# Mutating a minibinder against (S)-2-hydroxy-acid oxidase

The target is (S)-2-hydroxy-acid oxidase from *Sphingopyxis macrogoltabida*.

Target sequence: MKGRPPSWNPFAGLYPHTWTEVIEFGSKGRLGMPAAVRRRLTWFESATAQGLLATLEPNGRAKLDAWEDHGNEVVQLVRKAIDAASSGKSDMALAALDRYLHISVEDNGRLVAPSNMVSHLDPTGTGKARVVVRDDELWLWSEIKWEAERKDRLALLHRQ

Starting binder: SDWFRADYADFTPEERAEALQQKRSLLALQQRRLAAVGDPDSPRAQEIRRRIAYIRAVIAFLQ

This is the structural model for those sequences.
Amino acid sequence: MKGRPPSWNPFAGLYPHTWTEVIEFGSKGRLGMPAAVRRRLTWFESATAQGLLATLEPNGRAKLDAWEDHGNEVVQLVRKAIDAASSGKSDMALAALDRYLHISVEDNGRLVAPSNMVSHLDPTGTGKARVVVRDDELWLWSEIKWEAERKDRLALLHRQ
Amino acid sequence: SDWFRADYADFTPEERAEALQQKRSLLALQQRRLAAVGDPDSPRAQEIRRRIAYIRAVIAFLQ
Repeated sequence: MKGRPPSWNPFAGLYPHTWTEVIEFGSKGRLGMPAAVRRRLTWFESATAQGLLATLEPNGRAKLDAWEDHGNEVVQLVRKAIDAASSGKSDMALAALDRYLHISVEDNGRLVAPSNMVSHLDPTGTGKARVVVRDDELWLWSEIKWEAERKDRLALLHRQ
Repeated sequence: SDWFRADYADFTPEERAEALQQKRSLLALQQRRLAAVGDPDSPRAQEIRRRIAYIRAVIAFLQ
């Protein structure tokens, strides 16, 4: 090899299971997962059959899991929350429905994000989200929140 | 067919070697996770074994 390849990164061996990039919402909440993202997940290809579980988390984040692996557990958790609210406290049931979503995956690998997930990830309407793969886990972030967290991490390093 | 075959079809030898190293590292991670699961018949252990099987298929293709 005449020289180092353009993508050469001497730190890559320290973080071998991490990938991040910005992605754009298509029409009606569609999100295309780039090949670089799909290649880094051992489970994404099989997830097209049953879809994904999205768990909405604070700070504009959403964790994505294969429905096959996690969906039944979440259905039972939501059922318990609804049953516990049977005494007239429907707020717990609504909170569970707001947090846990089933996401369909189209044949082309695009996710179909419901409107409340889009609002959670892109509250200001930039049309963008941040995808993060780490250790075989898939996360989506609000790009604004991702950048705020990055700035905070950099500020921490400057204080050391 | 397995879509990873199409995704890797145009990789250079250097890109294949990097991908192979990454998959072997990911295999080691999942093997450690499996060893940490207390019940080998649990849903969690079954999930990890499916991931390991997928990684091994990708490694076999990249070799």

All structures and binding effects here are computed, not measured, and may be mistaken.

## 1. Binder positions 1, 2 and 22

What happens with methionine in place of Ser1, lysine in place of Asp2 and glutamate in place of Gln22? Ser1 and Asp2 graze the target's Glu45, and Gln22 brushes its Pro16, His17 and Arg40.

Result: Predicted affinity increases, and this candidate becomes the working design. Lys2 makes a backbone hydrogen bond to target Glu45, while binder Ser25 loses one to target His17. Better charge matching near the target's Glu45 and Arg40 may contribute.

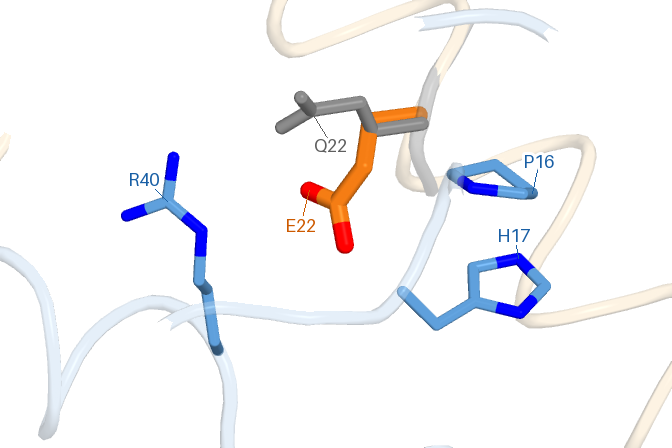
Glutamate (orange) in place of Gln22 (gray), with the target's Pro16, His17 and Arg40 (blue). Throughout, dashed lines are the polar contacts of just the one model drawn; the discussion ignores those that don't recur across predictions.

## 2. Binder positions 11 and 51

How does the binder fare with alanine in place of Phe11 and asparagine in place of Arg51? Phe11 rests on target Arg39. Arg51 lies against the target's Thr42, Trp43 and Asp136, forming a salt bridge with that aspartate and a hydrogen bond to its backbone.

Result: The candidate comes out far behind in the prediction. Ala11 has no lasting contact, and Asn51 reaches only target Thr42. The shorter side chains probably give up too much, even though binder Tyr54 gains a hydrogen bond to target Glu45.

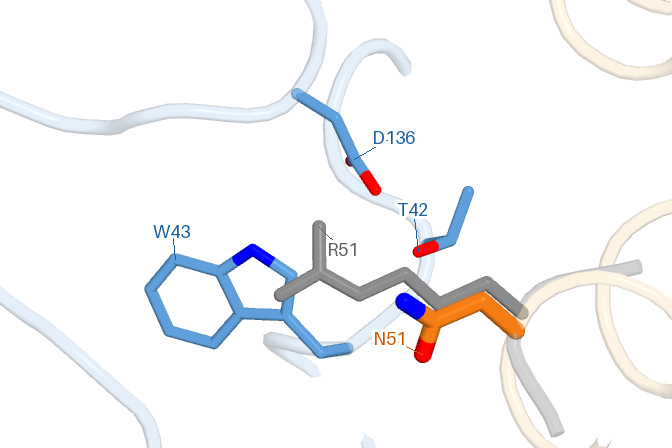
Asparagine in place of Arg51, with the target's Thr42, Trp43 and Asp136.

## 3. Binder positions 18, 22 and 51

What about histidine in place of Glu18, valine in place of Glu22 and isoleucine in place of Arg51? Glu18 has no steady partner, Glu22 skims the target's Pro16, His17 and Arg40, and Arg51 engages its Thr42, Trp43 and Asp136.

Result: Predicted affinity decreases sharply. No reliable complex emerges, so the new contacts are unknown. One plausible cause is that isoleucine cannot supply the salt bridge to target Asp136.

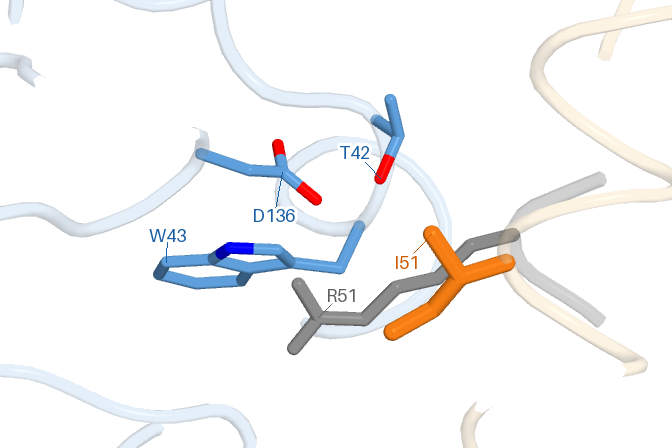
Isoleucine in place of Arg51, with the target's Thr42, Trp43 and Asp136.

## 4. Binder positions 12, 14 and 54

What follows from glutamate in place of Thr12, aspartate in place of Glu14 and arginine in place of Tyr54? Only Tyr54 has a steady contact, against target Thr42.

Result: The calculation disfavors this candidate. Arg54 meets the target's Thr42 and Trp43, and the binder's Glu22 and Arg33 gain salt bridges to target Arg40 and Glu137, respectively. These added contacts do not explain the decline.

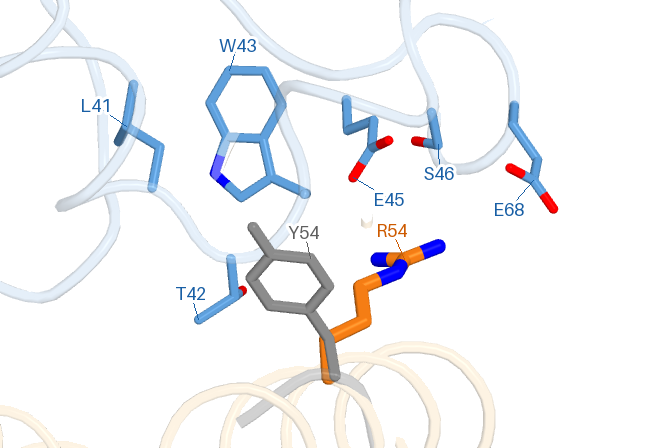
Arginine in place of Tyr54, with target residues including Thr42, Trp43 and Glu68.

## 5. Binder positions 1 and 26

What is the effect of isoleucine in place of Met1 and phenylalanine in place of Leu26? Met1 grazes target Glu45, while Leu26 sits against target His17 and makes a backbone hydrogen bond to it.

Result: The pair is predicted to be very damaging, and the binder cannot be placed with confidence. Phenylalanine may be too bulky beside target His17, though neither mutation is tested alone.

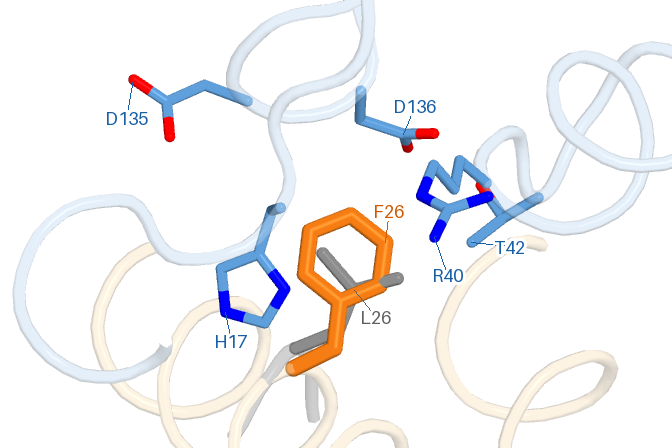
Phenylalanine in place of Leu26, with the target's His17, Arg40, Thr42, Asp135 and Asp136.

## 6. Binder positions 3 and 23

How do arginine in place of Trp3 and tyrosine in place of Lys23 perform? Trp3 nestles among the target's Arg38, Phe44, Glu45, Thr48 and Gly109. Lys23 hydrogen-bonds to the backbone of target Arg39.

Result: They are predicted to diminish binding greatly. Tyr23 keeps the hydrogen bond, but Arg3 packs against only target Glu45 and brings positive charge near target Arg38, which loses its salt bridge to binder Asp7. Lost aromatic packing and added repulsion are the likely costs.

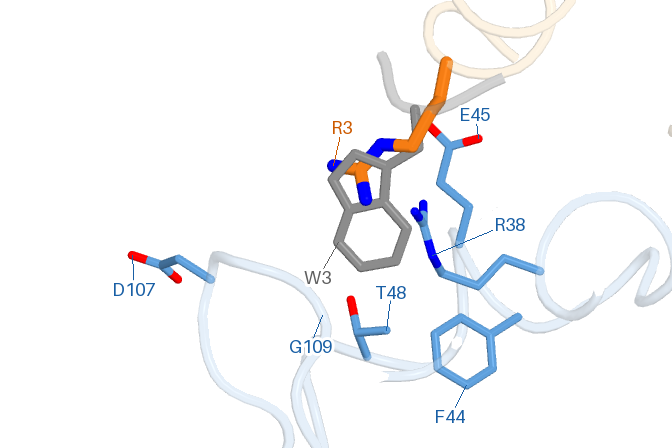
Arginine in place of Trp3, with target residues including Arg38, Phe44 and Glu45.

## 7. Binder positions 6 and 23

What comes of arginine in place of Ala6 and glutamine in place of Lys23? Ala6 has no regular contact, and Lys23 donates a hydrogen bond to the backbone of target Arg39.

Result: This candidate comes out ahead in the prediction and is now the working design. Gln23 preserves the hydrogen bond, and binder Glu22 gains a salt bridge to target Arg40. A neutral amide may suit this arginine-rich stretch better than lysine. However, Arg6 adds positive charge near target Arg38, so charge alone is an incomplete explanation.

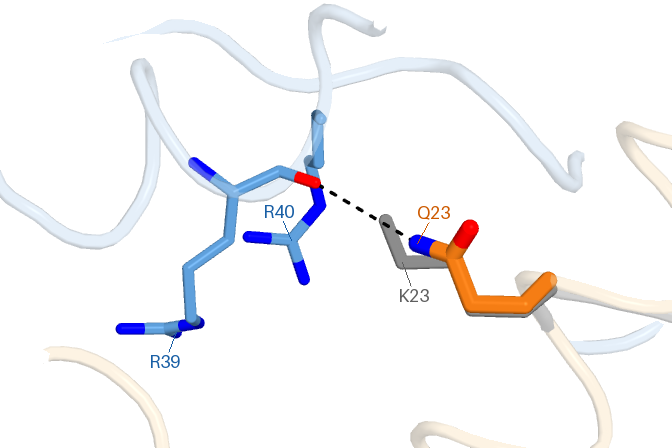
Glutamine in place of Lys23, with the target's Arg39 and Arg40.

## 8. Binder positions 3, 14 and 33

What changes with tyrosine in place of Trp3, threonine in place of Glu14 and asparagine in place of Arg33? Trp3 fills the site around target Phe44, Glu14 now brushes the target's Met1 and Lys2, and Arg33 hydrogen-bonds to the backbone of target Asp135.

Result: The calculation strongly disfavors the combination and finds no dependable bound arrangement. Tyrosine may cover too little of the tryptophan's site, and asparagine may fall short of target Asp135.

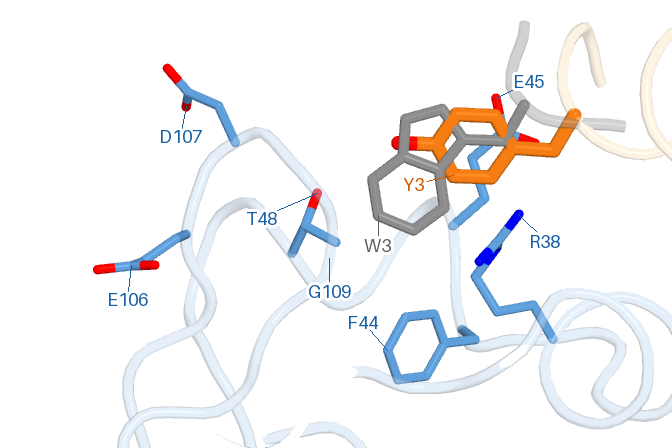
Tyrosine in place of Trp3, with target residues including Arg38, Phe44 and Asp107.

## 9. Binder positions 7 and 47

What if the binder carries leucine in place of Asp7 and alanine in place of Glu47? Asp7 touches the target's Ala35 and Arg39 and forms a salt bridge with its Arg38. Glu47 hydrogen-bonds to target His70 and lies against the similarly charged target Asp69.

Result: Predicted affinity decreases steeply, leaving no trustworthy structure to inspect. Losing the salt bridge and hydrogen bond may outweigh any relief from repulsion.

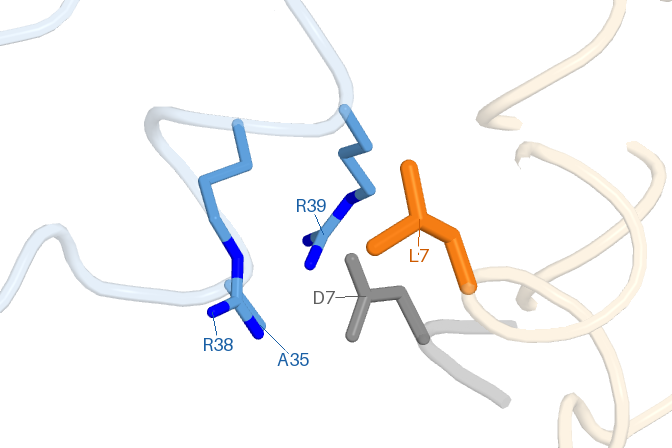
Leucine in place of Asp7, with the target's Ala35, Arg38 and Arg39.

## 10. Binder positions 1, 8 and 54

How does the design respond to glutamine in place of Met1 and phenylalanine in place of both Tyr8 and Tyr54? Met1 skims target Glu45, Tyr8 leans on target Arg39, and Tyr54 on target Thr42.

Result: It comes out far behind in the prediction, with its placement on the target uncertain. Both rings lose their hydroxyl groups, but neither tyrosine hydrogen-bonds to the target in the working design, so the contacts offer no clear reason.

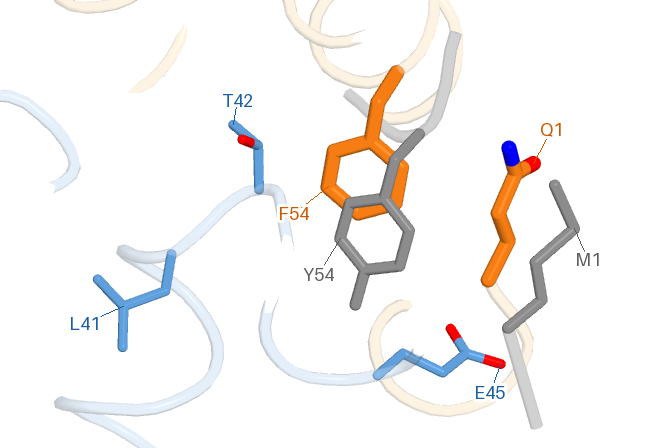
Phenylalanine in place of Tyr54 and glutamine in place of Met1, with the target's Leu41, Thr42 and Glu45.

## 11. Binder positions 22, 33 and 47

What do methionine in place of Glu22, tyrosine in place of Arg33 and lysine in place of Glu47 do? Glu22 pairs with target Arg40, Arg33 bonds to the backbone of target Asp135, and Glu47 contacts the target's Asp69 and His70.

Result: Together they are predicted to be highly damaging, and no convincing complex forms. Lysine could complement target Asp69, but any benefit may be overwhelmed by losing the existing polar contacts.

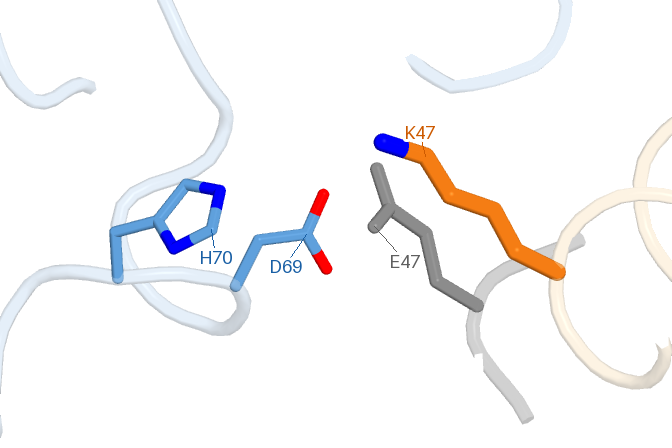
Lysine in place of Glu47, with the target's Asp69 and His70.

## 12. Binder positions 2, 29 and 47

Where do methionine in place of Lys2, isoleucine in place of Leu29 and aspartate in place of Glu47 lead? Lys2 now only grazes target Glu45. Leu29 lies against the target's His17 and Asp135, and Glu47 meets its Asp69 and His70.

Result: Predicted affinity decreases greatly, and the bound geometry is unresolved. Isoleucine branches closer to the backbone and aspartate has less reach, so even these conservative mutations could spoil the fit.

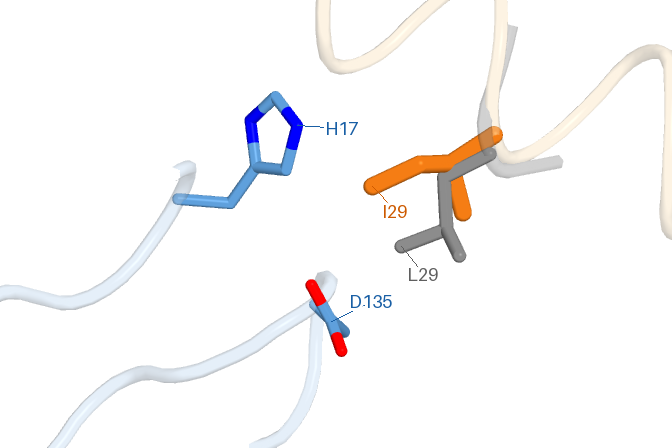
Isoleucine in place of Leu29, with the target's His17 and Asp135.

## 13. Binder positions 11, 23 and 33

What happens with serine in place of Phe11, histidine in place of Gln23 and tyrosine in place of Arg33? Phe11 covers target Arg39, while Gln23 and Arg33 hydrogen-bond to the target backbone at Arg39 and Asp135, respectively.

Result: This set is heavily disfavored by the calculation, which yields no credible placement. Serine probably cannot replace the ring's packing, and the two new rings may be poorly shaped for those hydrogen bonds.

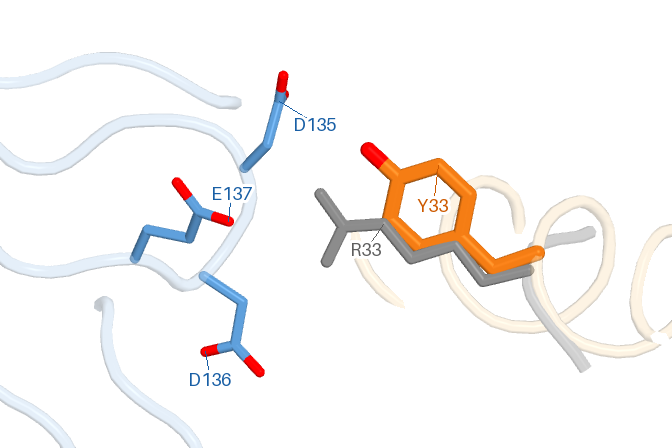
Tyrosine in place of Arg33, with the target's Asp135, Asp136 and Glu137.

## 14. Binder positions 47 and 51

How do histidine in place of Glu47 and tyrosine in place of Arg51 fare? Glu47 adjoins the target's Asp69 and His70, and Arg51 spans its Thr42, Trp43 and Asp136.

Result: They are predicted to diminish binding severely, with no reliable model of the contacts. Like asparagine and isoleucine earlier, tyrosine offers target Asp136 no positive charge. That suggests a shared cause, although each candidate carries other mutations.

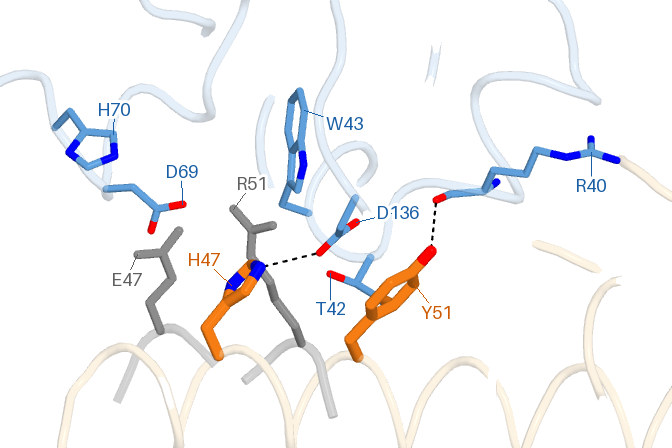
Tyrosine in place of Arg51 and histidine in place of Glu47, with target residues including Trp43, Asp69, His70 and Asp136.

## 15. Binder positions 4, 21 and 30

What about tyrosine in place of Phe4, arginine in place of Gln21 and histidine in place of Gln30? Phe4 brushes target Glu45, Gln21 has no steady partner, and Gln30 hydrogen-bonds to target Asp136.

Result: These mutations are predicted to boost binding, and all three enter the working design. His30 retains the hydrogen bond and also packs against target Asp136, while Tyr4 and Arg21 add no contacts. The ring's packing is a plausible reason, though its share is not isolated.

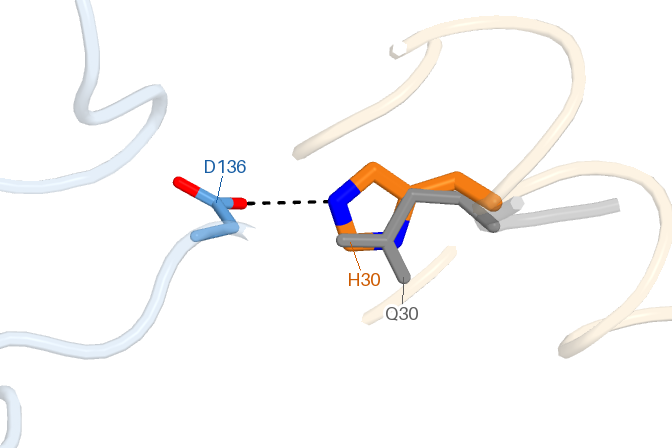
Histidine in place of Gln30, with the target's Asp136.

## 16. Binder positions 7, 29 and 54

What follows from glutamate in place of Asp7, phenylalanine in place of Leu29 and arginine in place of Tyr54? Asp7 pairs with the target's Arg38 and touches its Ala35 and Arg39. Leu29 meets target His17 and Asp135, and Tyr54 meets target Thr42.

Result: The candidate falls far behind in the prediction. Glu7 shifts the salt bridge to target Arg39, Phe29 loses target His17, and Arg54 gains a salt bridge to target Glu68. Binder Trp3 loses its packing on the target's Arg38 and Phe44 and its backbone hydrogen bond to target Glu45. The longer glutamate may displace the binder's first helix, unseating the tryptophan.

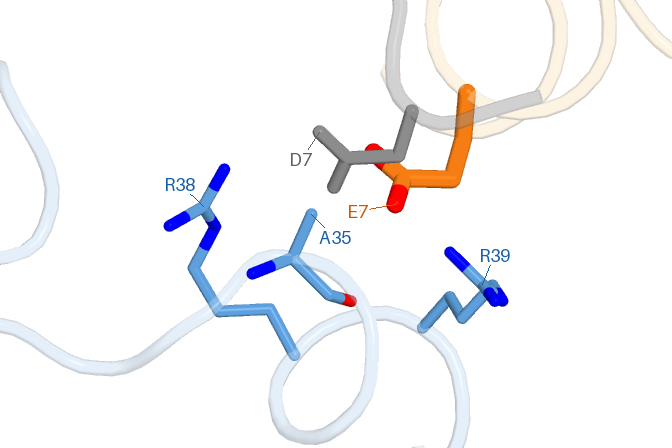
Glutamate in place of Asp7, with the target's Ala35, Arg38 and Arg39.

## The final design

Candidate 15 is the best overall, combining its own mutations with those of candidates 1 and 7. It comes out far ahead of the starting binder in the prediction, and its interface is modelled with confidence.

Final binder: MKWYRRDYADFTPEERAEALREQRSLLALHQRRLAAVGDPDSPRAQEIRRRIAYIRAVIAFLQ

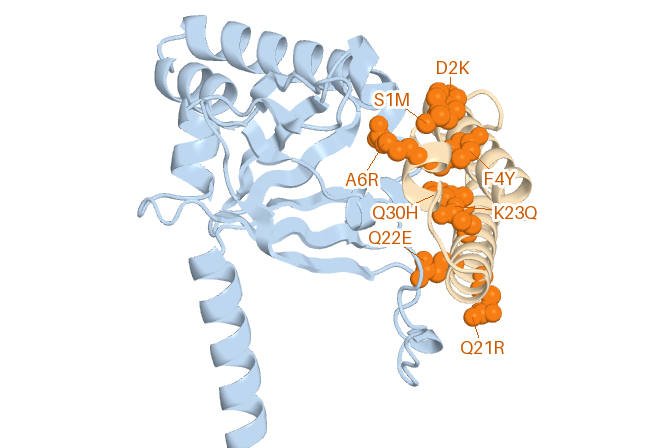
The whole final complex, with the target pale blue, the binder pale orange and the side chains that differ from the start as orange spheres.

## What this target wants from a binder

Every candidate combines mutations, so preferences at single positions are inferences.

In and just after the binder's first helix, the predictions favor the large ring of Trp3, which packs around target Phe44 and, in the final design, hydrogen-bonds to the backbone of target Asp107. They also favor a short acid, Asp7, opposite target Arg38, and the aromatic Tyr8 and Phe11 against target Arg39.

In the second helix, they favor acidic Glu22 beside target Arg40 and neutral Gln23 bonding to the backbone of target Arg39. The binder's small, polar Ser25 and aliphatic Leu26 and Leu29 surround target His17. His30 offers target Asp136 both packing and a hydrogen bond, while the long Arg33 reaches the backbone of target Asp135.

In the third helix, they favor positive Arg51 paired with target Asp136, and Tyr54 packed against target Thr42. Binder Arg50 pairs with target Asp69 and binder Ile55 touches target Thr42, but neither is varied. Binder Glu47 appears worth keeping despite its acidic neighbor, since every candidate replacing it is strongly disfavored.

The predictions argue against shrinking the aromatic residues at binder positions 3 and 11, removing the charge at 7 or 51, reshaping the leucines at 26 and 29, and trading established packing for new salt bridges. They favor keeping these central contacts while adjusting charge and polar packing around them.